A nanobody against nitrogen regulatory protein P-II

A serine on an exposed helix, lying directly beneath the nanobody's CDR2, was the landmark of this site. The target was nitrogen regulatory protein P-II from the Terrabacteria group. Every structure and outcome here reflects a computed view of the interface, and none was measured at the bench.

Target sequence: MKLMVFILNKVEVLEDLLREFNTAGIHGATILTSTGMARALHGNDEESPLFGSLRALLDPGREENRTLLLVLRDEQVHAAVSVIQGVVGDLNKPDTGIVFTLPIDLVEGVRK

Starting nanobody: EVQLVESGGGLVQAGGSLRLSCVASGITELSPYMAWYRQPPGNERDWVATIVREYIDYADSVKGRFTVSRDNAKNTLYLQMNSLEPEDTATYYCWDGKRDIWGQGTLVTVSS

Predicted structure:
Amino acid sequence: MKLMVFILNKVEVLEDLLREFNTAGIHGATILTSTGMARALHGNDEESPLFGSLRALLDPGREENRTLLLVLRDEQVHAAVSVIQGVVGDLNKPDTGIVFTLPIDLVEGVRK
Amino acid sequence: EVQLVESGGGLVQAGGSLRLSCVASGITELSPYMAWYRQPPGNERDWVATIVREYIDYADSVKGRFTVSRDNAKNTLYLQMNSLEPEDTATYYCWDGKRDIWGQGTLVTVSS
């Protein structure tokens, strides 16, 4: 089993991504709201701090991304990566995201 | 009821070509997500290629030599294998990622 972590910067495609995961037989993902360091430090290219604070109040999701956690069988890993690239495009391009996997030593509570 | 049957394997000389077919029965259309895997003798199963709708990705070892295509009217997924090398010797499996079903495999042997 692998833990896949996908940091999705292109949050507007989240619903499409989840539908495509389901089509590929990937039926479970935990979705966290998250913020990258660069966006937290330089996300507002504003004239004053007041405008940055006001923008955050009016559009609180503007500077956030999504972190998806997936528990996958080894044969599903390339499947999941292919789904991601099919929906969001080339991950090497700026402001798309990053995906990686870690081996899981023990997992419980996963439906078979 | 739903079954995948691979065919087209055989013995071929290095540098030769083969076209594998994966016919799906018991369904009205192919899964939007399918893949090819191969298992070399005495080794673990390796990923070859994934197709998600129209997006296709290949393992580095086969990129440029192998081509995946599908014919939805025939419920058939194809793997065109060109410039075959002895290390391509394996049993090739078709996988429906949505239904989590495998074909029984077709053996490809590439002799030097």

Numbering is sequential along each chain and follows no antibody scheme. At the start, CDR2 covered that serine, target Ser82, and reached across to target Glu20, while CDR3 and the framework met the target's stretch from Arg73 to Ala79. Each trial mutated the best nanobody so far, called the template.

1. Thr50Trp + Val52Ile enlarged two CDR2 residues that rested on target Ser82, with Val52 also touching target Val83. Due to this pair, the predicted interaction was undermined, and the starting design remained the template. The variant could not be placed on the target reliably. There may have been too little room over the helix for the added bulk, although neither mutation was tested alone.

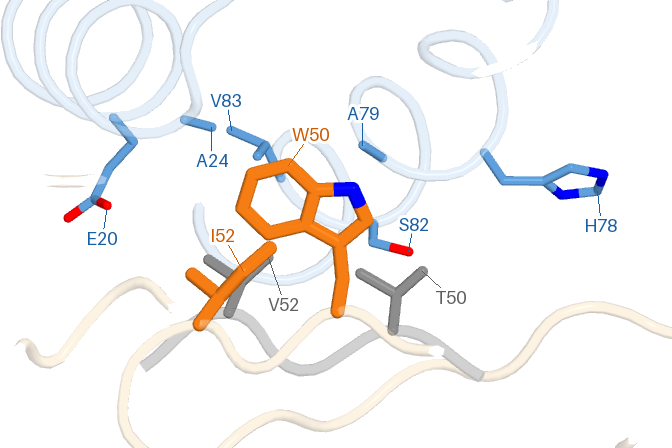
Thr50Trp + Val52Ile, with old side chains in gray, new ones in orange, and target residues including Ala79, Ser82 and Val83 in blue. Dashes in these pictures mark polar contacts in a single prediction; the text goes by what most predictions agree on, which may be fewer bonds.

2. Arg53Tyr replaced the CDR2 arginine that lay against target Glu20 and formed a salt bridge with it. The takeaway was that predicted binding deteriorated, so the arginine stayed. No dependable pose emerged. Tyrosine can stack and donate a hydrogen bond, but it carries no positive charge, and losing the ion pair was the likely cost.

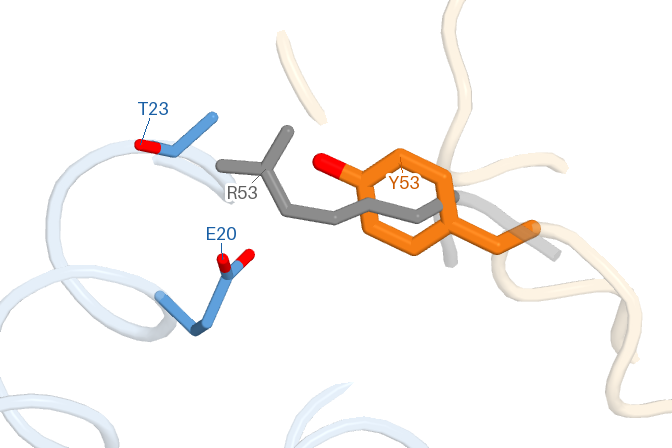
Arg53Tyr beside target Glu20 and Thr23.

3. Lys98Tyr changed a CDR3 residue that only grazed target Thr23, Ala24 and Gly25. It left the nanobody's modelled hold looser than the template's and was dropped. The binding geometry became uncertain. The lysine's faint contacts did not explain the loss, though a rigid ring may have fitted poorly at the end of this target helix.

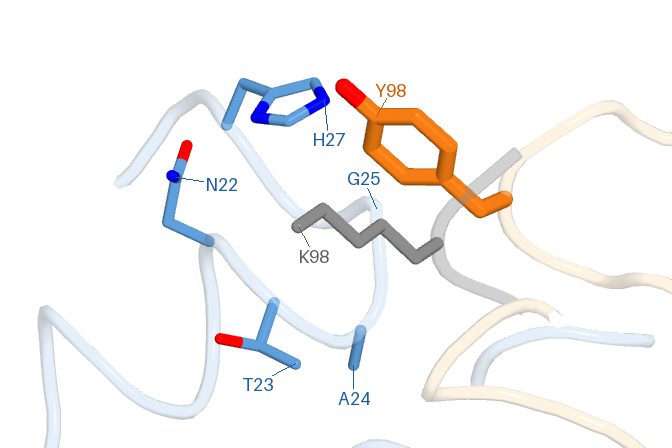
Lys98Tyr near target Asn22, Thr23, Ala24, Gly25 and His27.

4. Asp57Pro + Lys98Arg altered two residues at the margins: Asp57 in CDR2 skimmed target Ser82 and Gln85, and Lys98 skimmed target Thr23 through Gly25. Set against the template, the pair came out better in the prediction, and both mutations were carried forward. Pro57 now rested on target Ser82, and Arg98 on target Thr23. Either closer fit could have helped, and proline may also have steadied the backbone by restricting its rotation.

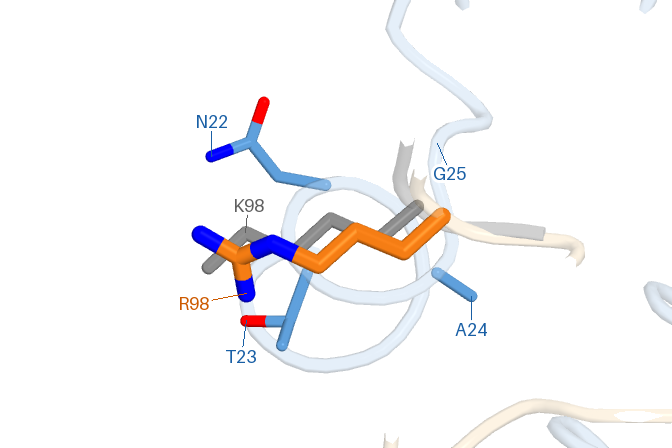
Lys98Arg with target Asn22, Thr23, Ala24 and Gly25.

5. Tyr33His + Arg98Asp came next. In the template, Tyr33 of CDR1 hydrogen-bonded to target Glu20 and lay against target Thr23, Ala24 and Val83, while Arg98 touched the same threonine. Relative to the template, the variant was predicted to bind far worse and was discarded. It had no trustworthy pose. A smaller, more polar ring may have suited the nonpolar patch poorly, or a carboxylate may have been unwelcome by the carbonyls at the helix end.

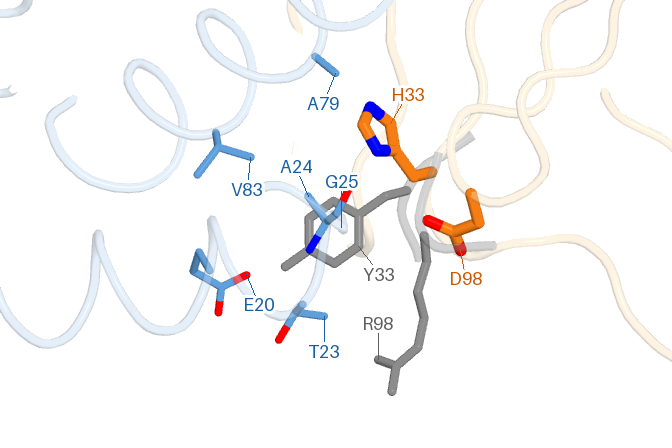
Tyr33His + Arg98Asp among target Glu20, Thr23, Ala24, Gly25 and Val83.

6. Tyr55Thr + Asp100Leu changed both flanks of the interface. Tyr55 in CDR2 covered target Ser82, Gln85 and Gly86 and hydrogen-bonded to the glutamine, while Asp100 in CDR3 paired with target Arg73 but sat near the like charge of target Glu75. Due to these mutations, the computed interaction was severely undermined, and neither was kept. The new contacts could not be read with confidence. Threonine probably could not cover the helix as the ring had, but the two effects were not separated here.

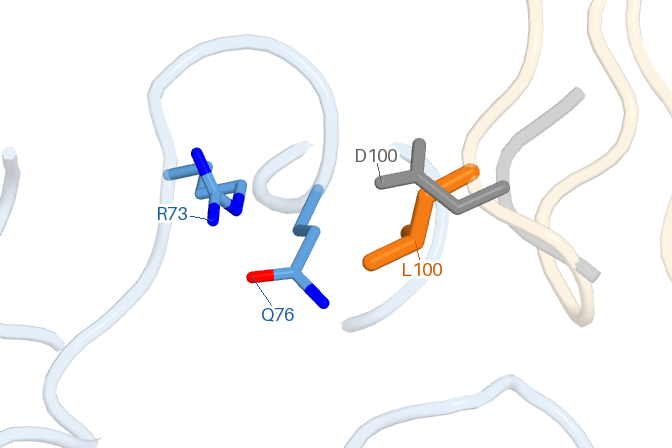
Asp100Leu next to target Arg73 and Gln76.

7. Tyr33Val removed the ring that touched target Thr23, Ala24 and Val83, along with its hydrogen bond to target Glu20. The upshot was that predicted binding improved, and Val33 entered the template. The valine touched only target Ala24, but its neighbor Pro32 now met target Thr23. A compact nonpolar residue perhaps let CDR1 settle closer, and the tyrosine's hydrogen bond was evidently dispensable in this setting.

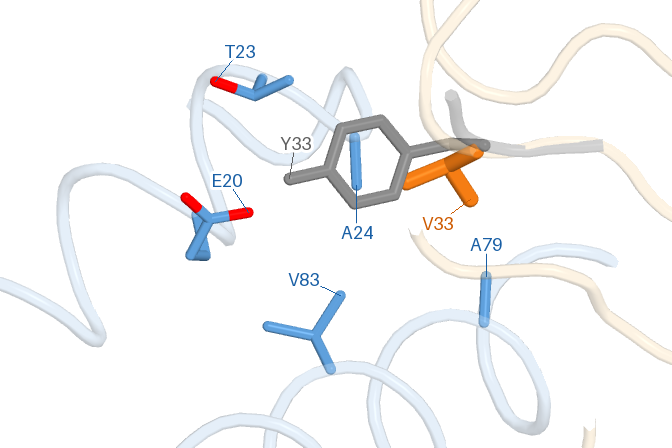
Tyr33Val with target Glu20, Thr23, Ala24, Ala79 and Val83.

8. Val33Ile + Asp100Glu added a carbon to each side chain. Val33 had rested on target Ala24, and Asp100 now bridged to target Arg73 and Lys112, still close to target Glu75. The pair left the predicted hold about as it was, so the template stood. Ile33 reached target Ala79 as well as Ala24, while Glu100 lay along target Arg73 and kept that salt bridge, but lost both the Lys112 bridge and the closeness to Glu75. Small gains and losses may have cancelled.

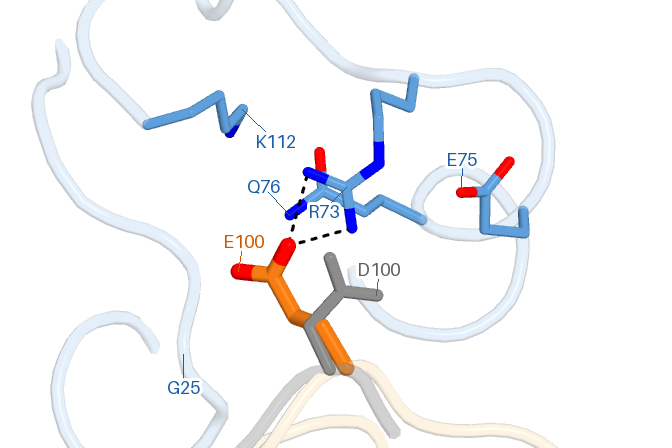
Asp100Glu among target Arg73, Glu75, Gln76 and Lys112.

9. Arg98Lys restored the original lysine where arginine had been touching target Thr23. Compared with the template, the variant was computed to be roughly equivalent, and Arg98 was retained. Lysine made the same contact. Since the two were interchangeable here, Pro57 became the likelier source of the gain in trial 4, with the caveat that binder position 33 had changed in between.

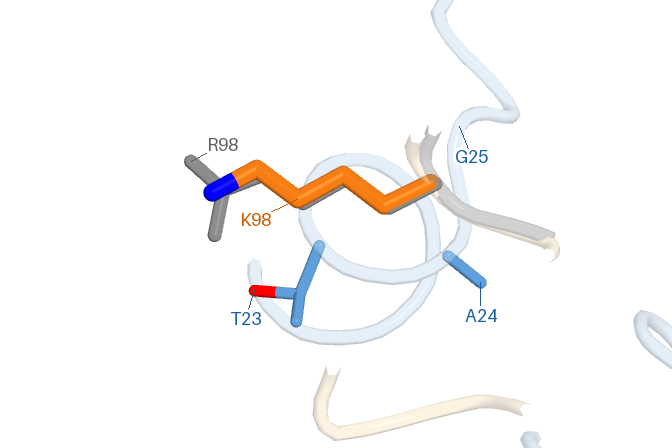
Arg98Lys beside target Thr23, Ala24 and Gly25.

10. Arg98Ser + Asp100Leu removed two CDR3 charges, the arginine on target Thr23 and the aspartate that paired with target Arg73 and Lys112 near Glu75. Relative to the template, this variant was predicted to bind better, and it became the new template. Ser98 hydrogen-bonded to the backbone of target Thr23, and Leu100 leaned on target Gln76. Exposed salt bridges often contribute little, so relief from the nearby like charge may have repaid their loss, though the serine could equally have been responsible. The result also pointed to Tyr55Thr as the more probable problem in trial 6.

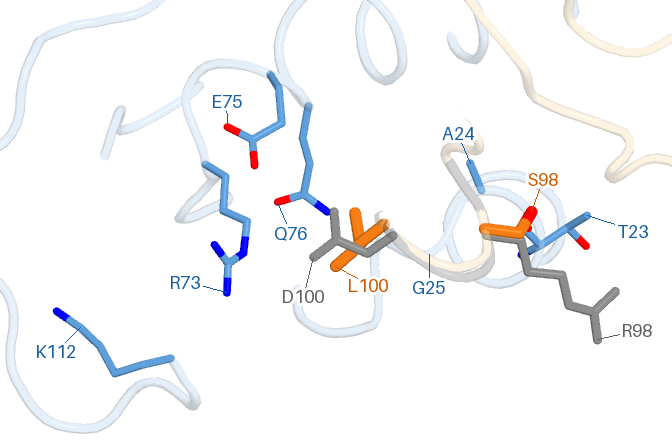
Arg98Ser + Asp100Leu with target Thr23, Arg73, Glu75, Gln76 and Lys112.

11. Val33Tyr + Gly97Phe put aromatic rings where Val33 had touched target Ala24 and Gly97 of CDR3 had scarcely reached target Ala24 and Gly25. The takeaway was that modelled binding improved, and both were carried forward. Phe97 covered target Ala24 and Ala79, while Tyr33 lay against target Glu20, Thr23 and Ala24 and regained its hydrogen bond to the glutamate. Elsewhere, Thr50 gained a hydrogen bond to target Ser82, Arg53 settled against target Glu20, and Ser98 traded its backbone hydrogen bond for contact with target Ala24. Pro32 came away from target Thr23, and binder Trp95 from target Ala79. Phenylalanine plausibly filled space left open by the small alanines. Valine had earlier outperformed tyrosine at position 33, so either Phe97 drove the gain or the rings worked together.

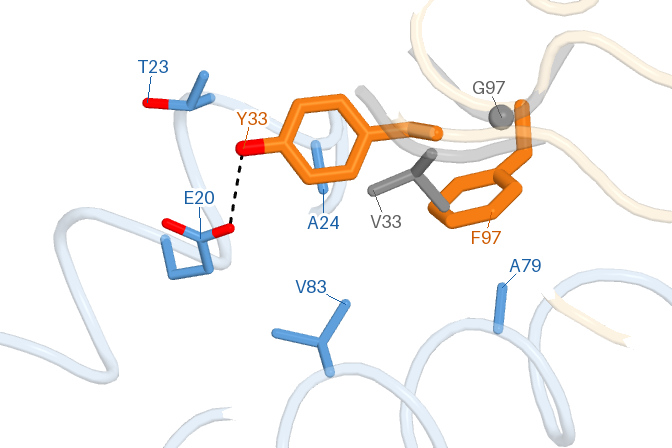
Val33Tyr + Gly97Phe over target Glu20, Thr23, Ala24, Ala79 and Val83.

12. Pro57His + Phe97Met replaced the proline on target Ser82 and the ring on target Ala24 and Ala79. This left the expected hold far looser than the template's, and the pair was rejected. His57 touched and hydrogen-bonded to target Ser82 and Gln85, but Met97 kept only target Ala79. Target Ser82 also lost its hydrogen bond from Thr50 and its packing with Tyr55, and Tyr33 no longer packed against target Glu20. The new hydrogen bonds apparently could not make up for the thinner cover of the alanines and the disturbed neighbors.

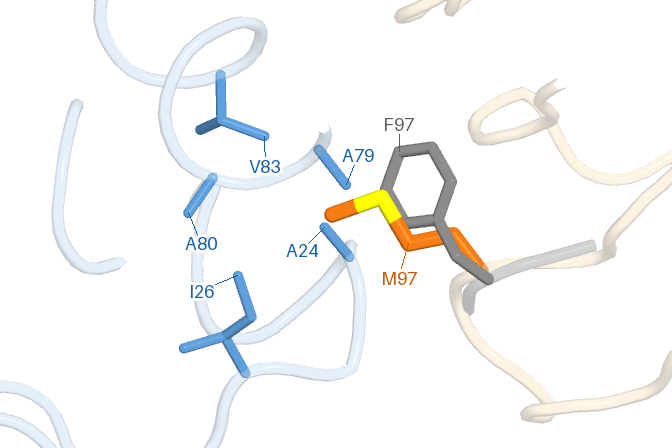
Phe97Met among target Ala24, Ile26, Ala79, Ala80 and Val83.

13. Thr50Asp + Phe97Asp put carboxylates in place of the threonine bonded to target Ser82 and the phenylalanine over target Ala24 and Ala79. Due to the pair, the predicted interaction was badly undermined, and the template stood. No reliable pose was found. Burying a charge against methyl groups strips its water without offering a partner, which made Asp97 a natural suspect, although Asp50 may have contributed.

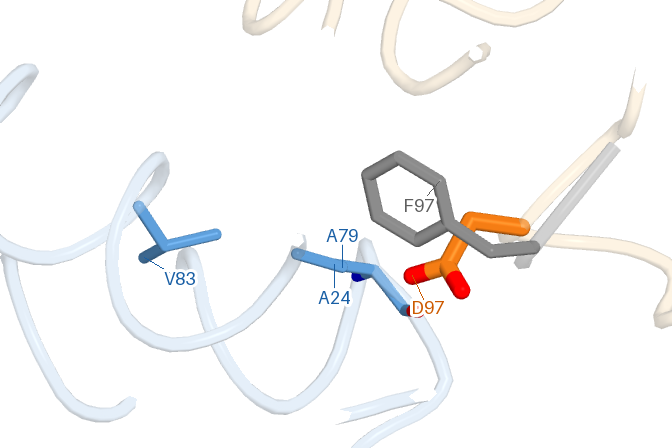
Phe97Asp facing target Ala24, Ala79 and Val83.

14. Arg53Tyr + Ser98Arg exchanged the arginine paired with target Glu20 and the serine resting on target Ala24. The upshot was that computed binding deteriorated, and neither mutation was adopted. Tyr53 hardly reached the glutamate. Arg98 kept the contact with target Ala24, but Phe97 lost its own. Together with trial 2, this suggested that the missing salt bridge mattered, perhaps compounded by the long arginine crowding Phe97.

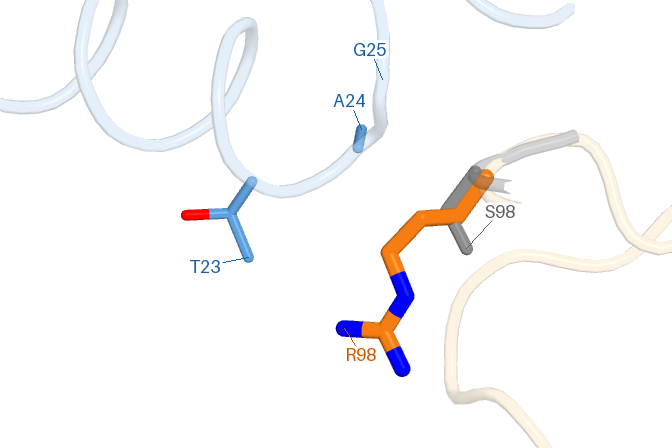
Ser98Arg near target Thr23, Ala24 and Gly25.

15. Tyr55Phe removed just the hydroxyl from the ring that covered target Ser82, Gln85 and Gly86 and hydrogen-bonded to Gln85. Set against the template, it came out about equivalent in the prediction, and tyrosine was kept. Phe55 still lay on target Gln85 and Gly86, without the hydrogen bond or the Ser82 contact. The ring therefore seemed to be the useful part, probably because glycine leaves a flat patch on a helix that an aromatic face can cover.

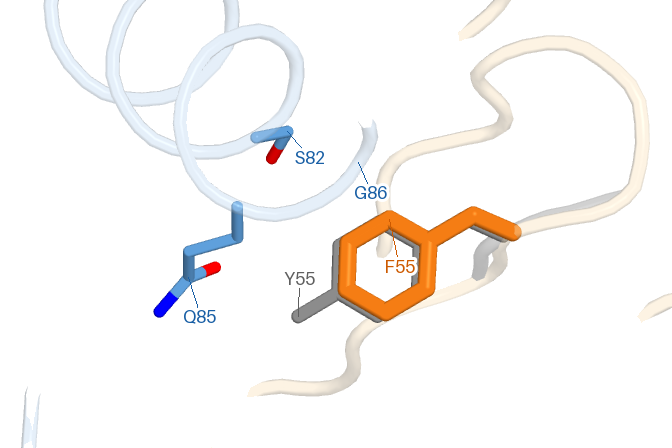
Tyr55Phe over target Ser82, Gln85 and Gly86.

16. Arg53Asp + Tyr55Pro reversed the charge facing target Glu20 and replaced the ring over target Ser82, Gln85 and Gly86. Relative to the template, the variant was predicted to bind far worse and was set aside. Its position on the target was unresolved. Aspartate would be expected to repel the glutamate, while proline would give up the aromatic surface and might distort CDR2.

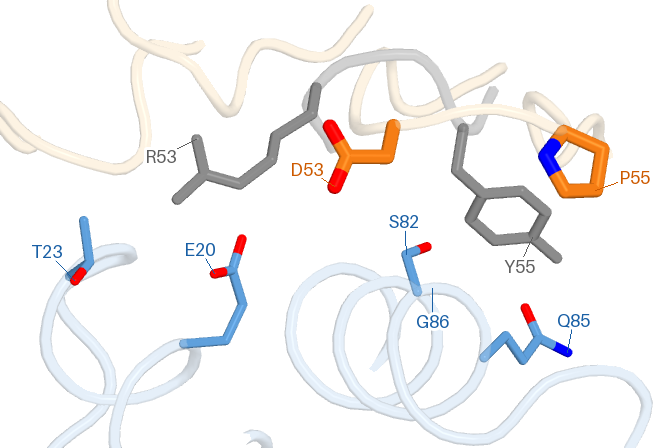
Arg53Asp + Tyr55Pro laid onto the template's pose, with target Glu20, Thr23, Ser82, Gln85 and Gly86.

17. Arg53Leu + Phe97Lys took the positive charge away from target Glu20 and introduced one where the ring had covered target Ala24 and Ala79. The mutations left the modelled hold far looser, and the template was unchanged. There was no convincing pose to inspect. Both looked chemically mismatched, with a hydrocarbon facing a carboxylate and a charged amine facing methyl groups, but their shares of the loss were unknown.

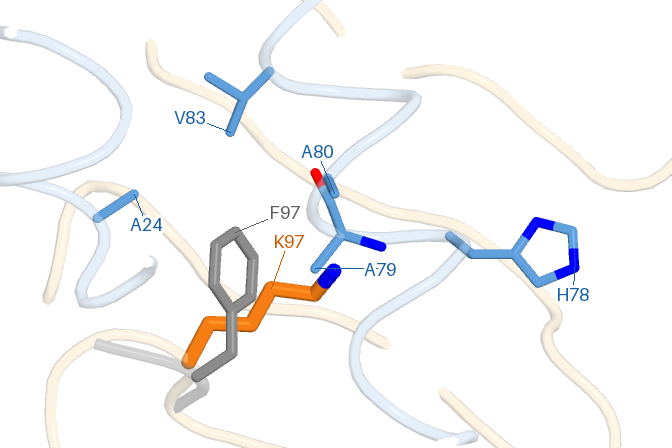
Phe97Lys laid onto the template's pose, near target Ala24, His78, Ala79, Ala80 and Val83.

18. Tyr55Phe + Pro57Asp trimmed the tyrosine on target Ser82, Gln85 and Gly86 and returned the proline on target Ser82 to aspartate. The takeaway was that predicted binding deteriorated, and the template was retained. Phe55 kept the ring's packing, and Asp57 hydrogen-bonded to target Gln85, but target Ser82 lost both the proline's contact and its hydrogen bond with Thr50. Because Tyr55Phe alone had been neutral, Pro57Asp was the likely cause, in agreement with trial 4.

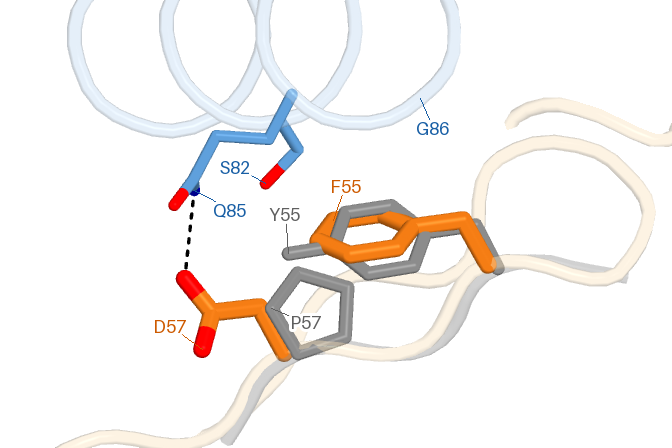
Tyr55Phe + Pro57Asp beside target Ser82, Gln85 and Gly86.

The best design overall was the one from trial 11. It differed from the start by Asp57Pro + Gly97Phe + Lys98Ser + Asp100Leu, position 33 having returned to tyrosine. It was predicted to bind far better than the starting nanobody, and its interface was modelled with confidence.

Final nanobody: EVQLVESGGGLVQAGGSLRLSCVASGITELSPYMAWYRQPPGNERDWVATIVREYIPYADSVKGRFTVSRDNAKNTLYLQMNSLEPEDTATYYCWDFSRLIWGQGTLVTVSS

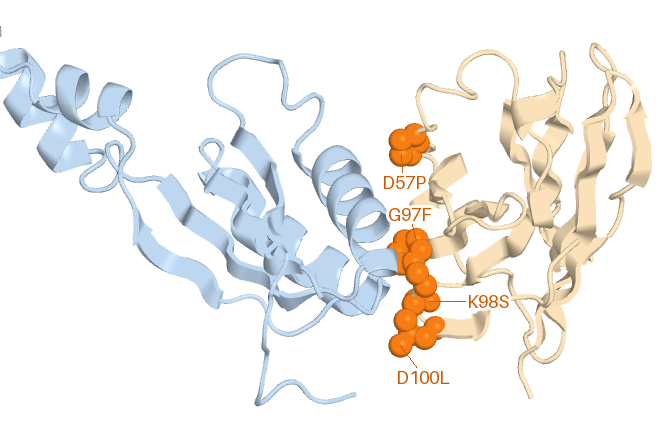
The whole final complex, with the target in pale blue, the nanobody in pale orange, and side chains that differ from the start as orange spheres.

The predictions favored a binder that covered the target's small helical residues with nonpolar surface and met target Glu20 with a positive charge. In the nanobody, that meant phenylalanine at 97 over target Ala24 and Ala79, tyrosine or phenylalanine at 55 over target Gln85 and Gly86, and arginine at 53. Around target Ser82 they favored the compact set of Thr50, Val52 and Pro57. The framework completed the interface, with Tyr37 and Trp102 at target Glu75 and Trp47 on target His78, joined by Trp95 of CDR3 on target Glu75 and Gln76, though none of these was mutated.

Other binder positions allowed more choice. Position 33 took valine or isoleucine alongside Gly97, and tyrosine alongside Phe97. Serine at 98 and leucine at 100 were favored as a pair, so the salt bridges at that edge appeared expendable. The predictions argued against tyrosine at 53 or 98 and aspartate at 57. On the weaker evidence of paired mutations, they also argued against charge at 97, added bulk at 50 and 52, and loss of the aromatic ring at 55. New hydrogen bonds were no assurance of better predicted binding when they came at the expense of existing packing.